A protein surface that mixes greasy and polar side chains sets a binder two tasks at once: covering the hydrocarbon while leaving amides and charges with partners or access to water. The site here, on the addiction module toxin RelE from Bacillales, is such a surface, and the binder is an antibody Fv. Nothing has been tested at the bench, so all structures and effects on binding are model predictions.

Target sequence: MKRTFVYIENFEQQWKQYGLGSDEQRELELQLLMNPSQGDVIAGTGGLRKVRFSPEYEQRGKSGAYRVIYLDIQTSSHTLLLLIYAKNQQENLKPHQKKVLKQMVEQLKFLYTQKG

Starting design: VH: QVQLVESGGGVVRPGRSLRLSCAASGFTSSPPYMNWVRQAPGKGLEWVAYIRQDGSQKYYRDSVKGRFTISRDDSKNTLYLQMNSLRTEDTAVYYCARNGEENFMGIKLILGLDVWGLGTTVTVSS VL: DIVMTQSPLSLSVTPGEPASISCRSSQSLIKPNSIIQFDWYLQKPGHSPQLLIYLINIRASGVPDRFSGSGSGTEYTLKISRVEAEDVGVYYCMQSTGKPRTFGQGTKLEIK

Modelled complex:
Amino acid sequence: MKRTFVYIENFEQQWKQYGLGSDEQRELELQLLMNPSQGDVIAGTGGLRKVRFSPEYEQRGKSGAYRVIYLDIQTSSHTLLLLIYAKNQQENLKPHQKKVLKQMVEQLKFLYTQKG
Amino acid sequence: QVQLVESGGGVVRPGRSLRLSCAASGFTSSPPYMNWVRQAPGKGLEWVAYIRQDGSQKYYRDSVKGRFTISRDDSKNTLYLQMNSLRTEDTAVYYCARNGEENFMGIKLILGLDVWGLGTTVTVSS
Amino acid sequence: DIVMTQSPLSLSVTPGEPASISCRSSQSLIKPNSIIQFDWYLQKPGHSPQLLIYLINIRASGVPDRFSGSGSGTEYTLKISRVEAEDVGVYYCMQSTGKPRTFGQGTKLEIK
């Protein structure tokens, strides 16, 4: 089954800042291909999921687990990658932040679920 | 309380220069983008330029490109617009405005222009 | 440049009645891998502009819930469910998805 990965601009910027490249991109895509629904749903965001991502290089040298925020659109087989952050930057989302994320999700669903 | 105050407007002849300043106060963090927006007498709003927080990106409307330079000095919390080769069409009230932001786990999303200054008037006439 | 065209350009409303302002973009604001950045601003007489709505439909802090926004693609709408005297002024849409950022020409709202 084909699955399309879409890299949202904020995700691409953070990916680059963390020094992650095409090898790590293939690793993340394979992880999400194996189970697109593996991430926990973030309540109040319209279906965003959070999953742990530990690239193989990082696992050997350091505890460098990342969190990836993504949207799985089953009807069109799209995975939208929105945010990535290192584990040490955890904080709870405030209600207003969830509202902004939900609006973004609504836009992305509209764009990437265009069919019947 | 966040405030933006413009200064440096005045009356000048075509071809001359002016430097506008925008002093920021009450900010808890450096805004991701700062903007200049102008309004000619009796007309609507026209975006002029923006500058990113770190100065790495500047963008100008075509009609001012090459004549205007946007800059910021974070040590003074001040935004500048250097306006060279002024034309009568540049006559307007000039506002500075910041983009709002939402911070998500170390990532900043850029939102609308949520704080505006009071404006400073530039008149270019012969 | 993306041209933003507002309709109507002038609007006269009885207090307590609804109002609707449309904004049309010359091209779709939908871009791959990006979100639409579309805002509404109000400039009250003698004042600087103020943000009303950002990201199409999110009210800015302190904006009453009688204001609402909607739209996608090329068509966007600001609605005021019950117009009040304090709502008088000129309303502007703005897009930031394309470059340069562009405003609509404005819609003047007056009380009958």

Residues are numbered sequentially along each chain, not by an antibody convention. At the start, heavy-chain CDR-H3 lies against target Leu83, Tyr85, Leu93 and the beginning of a helix, which light-chain CDR-L2 and CDR-L1 follow toward target Tyr112.

## Variant 1: light-chain S34G

Ser34 in CDR-L1 only grazes target Glu9 and Leu108. With glycine there, the variant is predicted to bind more tightly and becomes the running best.

The pose shifts, leaving Gly34 lightly touching target Gln103, Met104, Gln107 and Leu108. Heavy-chain Met105 gains packing against target Leu83, although some backbone hydrogen bonds disappear elsewhere. Glycine's small size and flexibility probably let the loop settle differently against the helix.

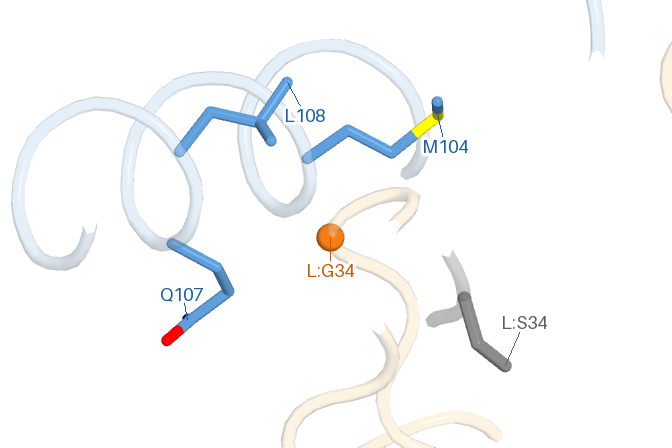
Light-chain S34G near target Met104, Gln107 and Leu108, with the old binder laid onto the new pose, the old side chain gray, the new residue orange and the target blue. These views use one predicted model apiece and draw its polar contacts as dashes; the description keeps to bonds found in a majority of the models.

## Variant 2: heavy-chain F104I, light-chain I36T

Phe104 in CDR-H3 rests on target Leu93, Gln97, Val100 and Leu101, while Ile36 in CDR-L1 rests on target Gln107. This variant is predicted to bind more tightly, so both mutations carry forward.

Ile104 keeps those contacts except Leu93, and Thr36 just brushes Gln107. Light-chain Pro32 gains a backbone hydrogen bond to target Tyr112. Isoleucine may fit the greasy patch more compactly, and threonine may suit a neighboring amide, but their contributions cannot be separated.

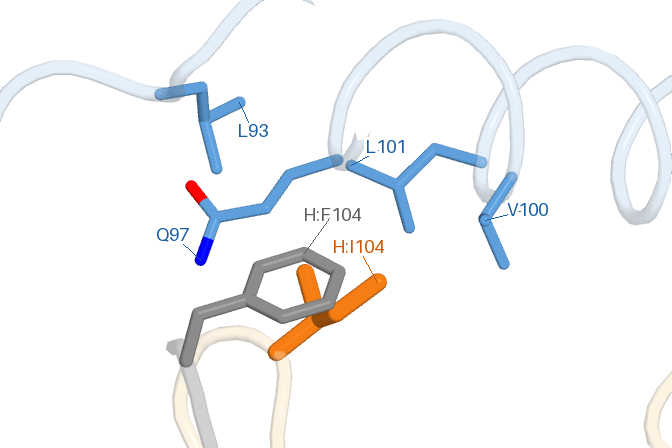
Heavy-chain F104I with target Leu93, Gln97, Val100 and Leu101.

## Variant 3: light-chain G34L and R59Y

Gly34 skims target Met104, Gln107 and Leu108, and Arg59 in CDR-L2 sits near target Lys99, another positive charge. Mutating both gives a design predicted to bind far more weakly, and neither change is kept.

Leu34 only grazes target Glu9, and Tyr59 finds no stable partner. Removing a repulsion ought to help, so crowding at position 34 is a plausible cause, though neither mutation is tested alone.

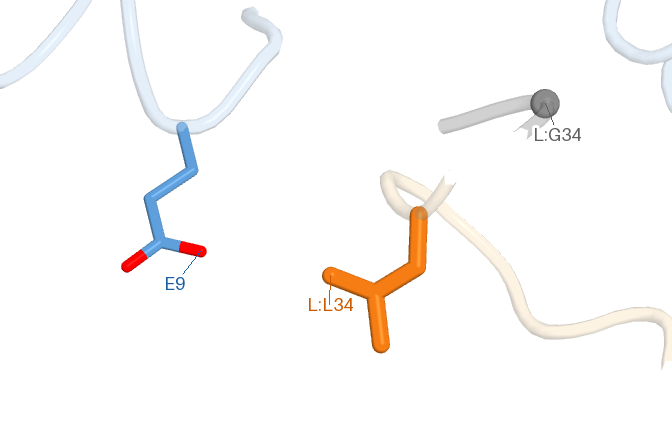
Light-chain G34L near target Glu9, with the old binder laid onto the new pose.

## Variant 4: light-chain T36L

Thr36 makes marginal contact with target Gln107. The leucine variant is predicted to bind more weakly, so threonine stays.

Leu36 does pack against Gln107, but light-chain Ile35 loses target Met104, and heavy-chain Glu102 swaps its hydrogen bond from target His96 to Gln97. Extra local packing may come at the expense of a neighbor's fit.

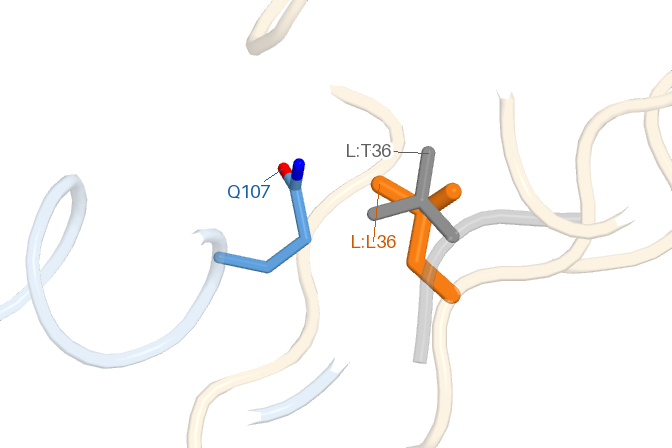
Light-chain T36L beside target Gln107.

## Variant 5: heavy-chain I104V, light-chain L55K

Ile104 covers target Gln97, Val100 and Leu101, and the backbone of Leu55 in CDR-L2 hydrogen-bonds to target Gln103. The running best stands, because this variant is predicted to bind more weakly.

Lys55 preserves the backbone bond, but the shorter Val104 no longer packs against Val100, and heavy-chain Met105 trades target Leu83 and Tyr85 for Leu101. Thinner hydrophobic coverage is a likely cost, although the new charge could also matter.

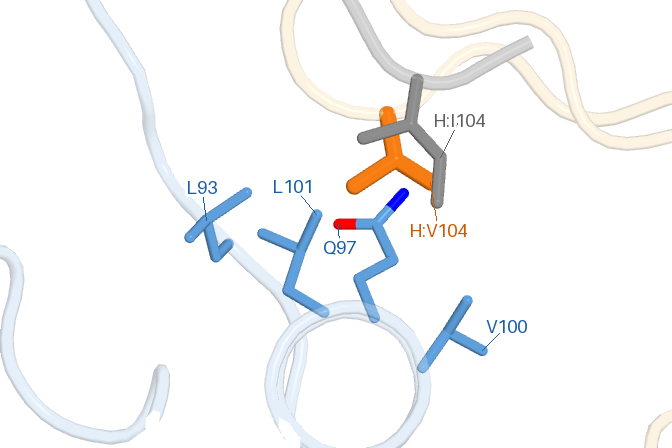
Heavy-chain I104V with target Leu93, Gln97, Val100 and Leu101.

## Variant 6: light-chain N33L and I56Q

Asn33 in CDR-L1 lightly touches target Ile8, Glu9, Met104 and Leu108, while Ile56 in CDR-L2 leans on target Gln107. Predicted to bind far more weakly, this variant is dropped.

Leu33 packs against Ile8 and Gln56 hydrogen-bonds to target Gln103, yet light-chain Pro32 and Ser72 lose their hold on target Tyr112 and Phe110, respectively. These exchanges do not clearly explain so large a decline.

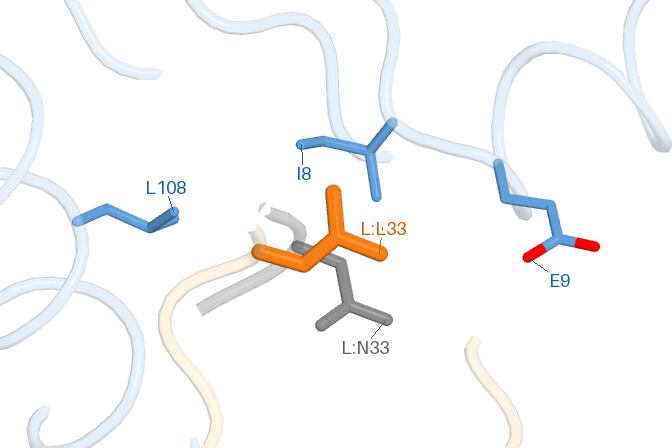
Light-chain N33L with target Ile8, Glu9 and Leu108.

## Variant 7: heavy-chain M105L

Met105 in CDR-H3 nestles among target Ile69, Leu83, Tyr85 and Leu93. With leucine, the design is predicted to bind about as tightly, and the running best is unchanged.

Leu105 contacts target Leu83, Glu91 and Leu93, and its backbone hydrogen-bonds to target Gln14. The two similarly sized hydrophobic side chains appear to make an even trade.

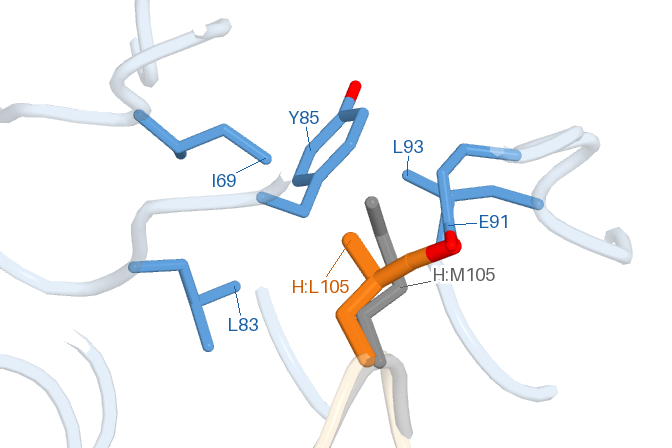
Heavy-chain M105L with target Ile69, Leu83, Tyr85, Glu91 and Leu93.

## Variant 8: heavy-chain M105L, light-chain P32I

Met105 starts from the same cluster, and Pro32 in CDR-L1 has its backbone bond to target Tyr112. This combination is predicted to bind more weakly and is set aside.

Leu105 packs against target Leu83, Tyr85 and Leu93, while Ile32 makes only glancing contacts and lacks the Tyr112 bond. Since M105L alone is neutral, suspicion falls on P32I or the pairing. Proline may position the backbone for that bond in this design.

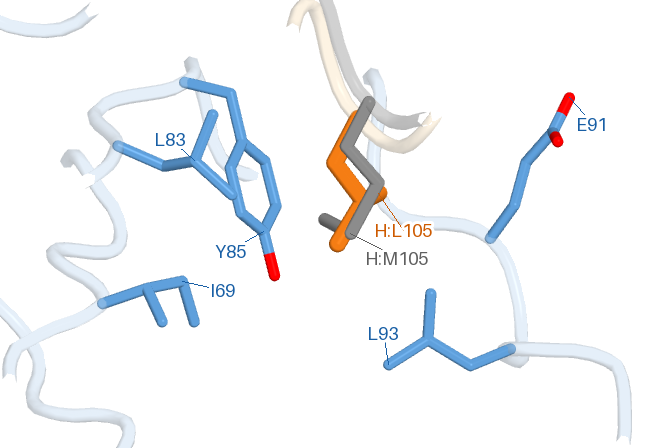
Heavy-chain M105L in this variant, among target Ile69, Leu83, Tyr85, Glu91 and Leu93.

## Variant 9: heavy-chain I107K, light-chain I56A

Ile107 in CDR-H3 lies against target Asn10, Leu83 and Met104, and Ile56 against target Gln107. The resulting design is predicted to bind more weakly, so both isoleucines remain.

Lys107 hydrogen-bonds to Asn10 but gives up Leu83 and Met104, and Ala56 scarcely reaches target Gln103. Both positions lose packing, which the new polar bond probably cannot repay.

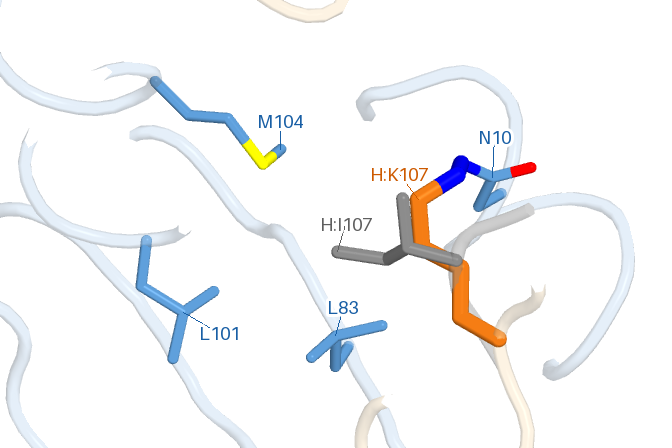
Heavy-chain I107K with target Asn10, Leu83, Leu101 and Met104.

## Variant 10: heavy-chain M105L and I107M

Met105 contacts target Ile69, Leu83, Tyr85 and Leu93, and Ile107 contacts target Asn10, Leu83 and Met104. With both replaced, the variant is predicted to bind more tightly and takes over as the running best.

Met107 keeps isoleucine's partners, while Leu105 packs against Tyr85 and Leu93 and bonds through its backbone to target Gln14. Heavy-chain Glu102 and the Asn103 backbone gain hydrogen bonds to target Gln97. Because M105L alone is neutral, I107M seems to make the difference, at least alongside leucine. Its flexible, unbranched side chain may help the loop seat itself.

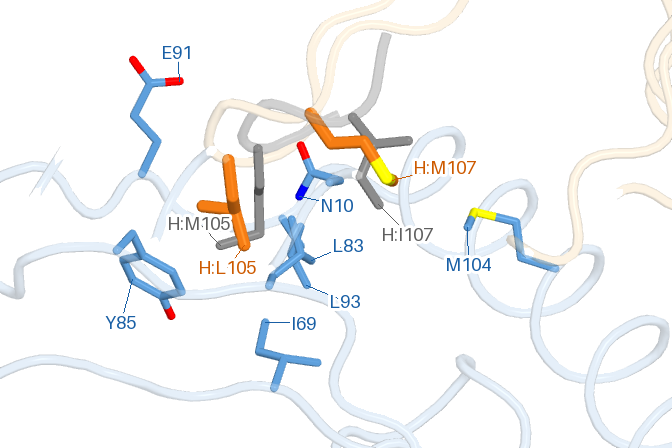
Heavy-chain M105L and I107M with target Asn10, Leu83, Tyr85, Leu93 and Met104.

## Variant 11: light-chain N33W and T36L

Asn33 brushes target Ile8, Glu9, Met104 and Leu108, and Thr36 now hydrogen-bonds to target Gln107. Predicted binding is about the same, and neither mutation is adopted.

Trp33 only grazes Ile8 and Glu9, and Leu36 exchanges the hydrogen bond for packing. T36L alone was unfavorable earlier, so tryptophan or the altered CDR-H3 may offset it. The contacts do not settle which.

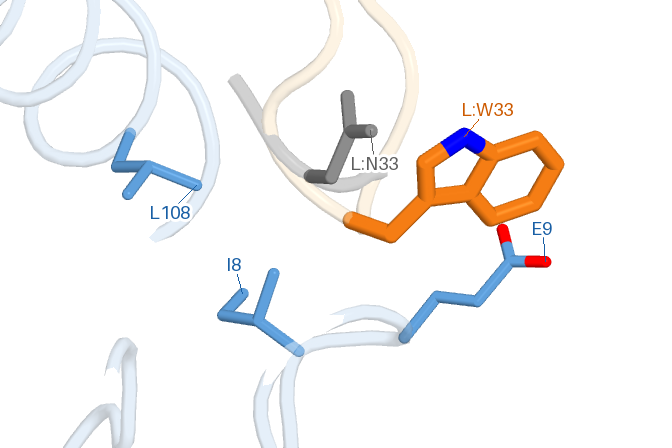
Light-chain N33W with target Ile8, Glu9 and Leu108.

## Variant 12: light-chain P32L

In the running best, Pro32 only skims target Ile8, Leu108, Leu111 and Tyr112. The leucine variant is predicted to bind about equally well, and proline is retained.

Leu32 makes the same faint contacts. Unlike in variant 8, there is no Tyr112 bond to lose, which may explain the tolerance.

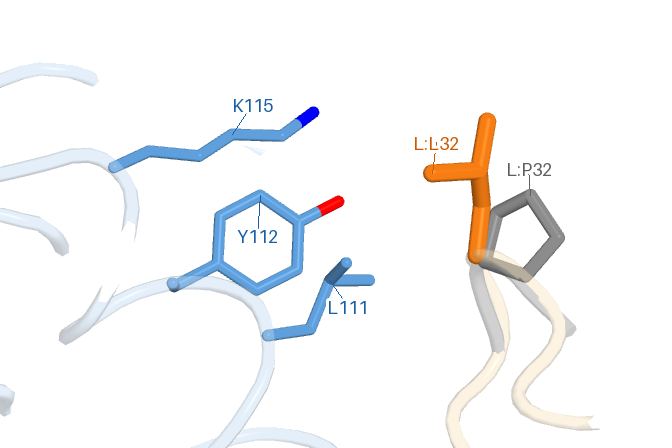
Light-chain P32L near target Leu111, Tyr112 and Lys115.

## Variant 13: light-chain P32S

The same loosely engaged proline now becomes serine. Predicted binding is essentially unchanged, so the running best holds.

Ser32 also grazes target Ile8, Leu108, Leu111 and Tyr112. Similar results for polar and greasy replacements suggest that this side chain contributes little here.

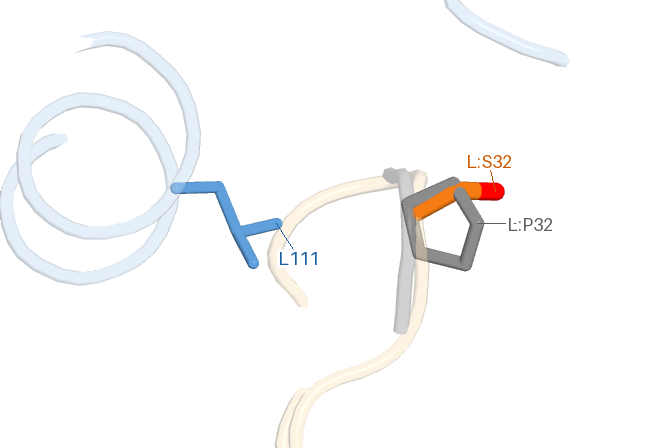
Light-chain P32S near target Leu111.

## Variant 14: light-chain I30V

Ile30 in CDR-L1 spans target Gln107, Phe110 and Leu111. Shortening it yields a variant predicted to bind about as tightly, and isoleucine stays.

Val30 packs only against Leu111, suggesting that the other contacts are dispensable.

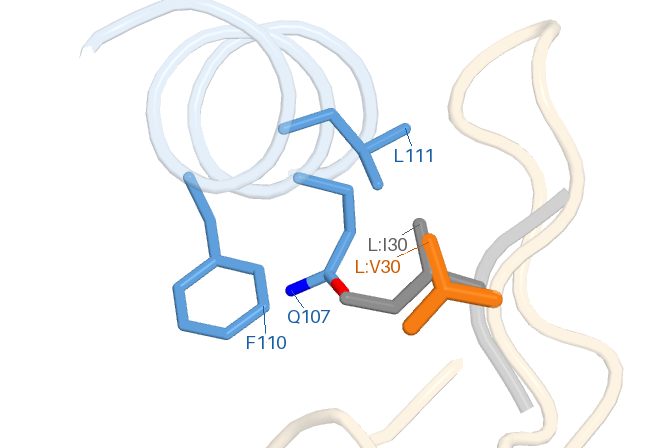
Light-chain I30V with target Gln107, Phe110 and Leu111.

## The final design and its lessons

Variant 10 is the overall best, predicted to bind far more tightly than the start. It carries heavy-chain F104I, M105L and I107M with light-chain S34G and I36T.

Final design: VH: QVQLVESGGGVVRPGRSLRLSCAASGFTSSPPYMNWVRQAPGKGLEWVAYIRQDGSQKYYRDSVKGRFTISRDDSKNTLYLQMNSLRTEDTAVYYCARNGEENILGMKLILGLDVWGLGTTVTVSS VL: DIVMTQSPLSLSVTPGEPASISCRSSQSLIKPNGITQFDWYLQKPGHSPQLLIYLINIRASGVPDRFSGSGSGTEYTLKISRVEAEDVGVYYCMQSTGKPRTFGQGTKLEIK

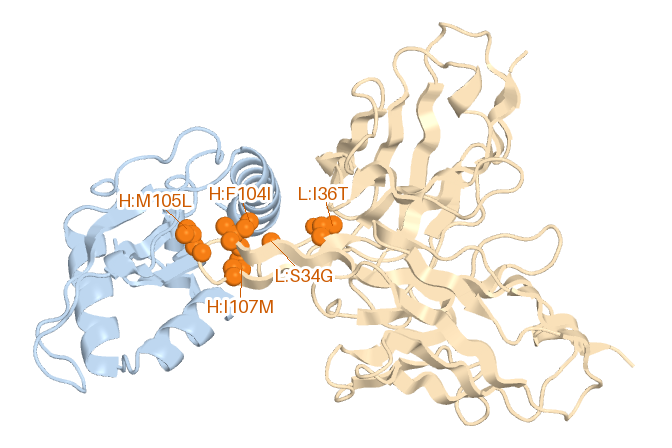
The whole final complex, with the target pale blue, the binder pale orange and side chains that differ from the start as orange spheres.

The predictions favor a hydrophobic CDR-H3: heavy-chain Ile104 against target Val100 and Leu101, Leu105 against target Tyr85 and Leu93, and Met107 against target Leu83 and Met104. Beside this core, heavy-chain Glu102 hydrogen-bonds to target His96 and Gln97. Shrinking heavy-chain position 104 to valine or placing lysine at 107 is disfavored, though each is seen only with a second mutation.

In the light chain, the predictions favor glycine at 34, close to the target helix, with small, polar Thr36 and hydrophobic Ile56 beside target Gln107. Light-chain positions 30 and 32 tolerate the replacements tried in the final design. They argue against leucine at light-chain 36 on its own and, less certainly, against bulk at 34 or glutamine or alanine at 56. Above all, they caution against gaining a local contact at the cost of the existing hydrophobic fit.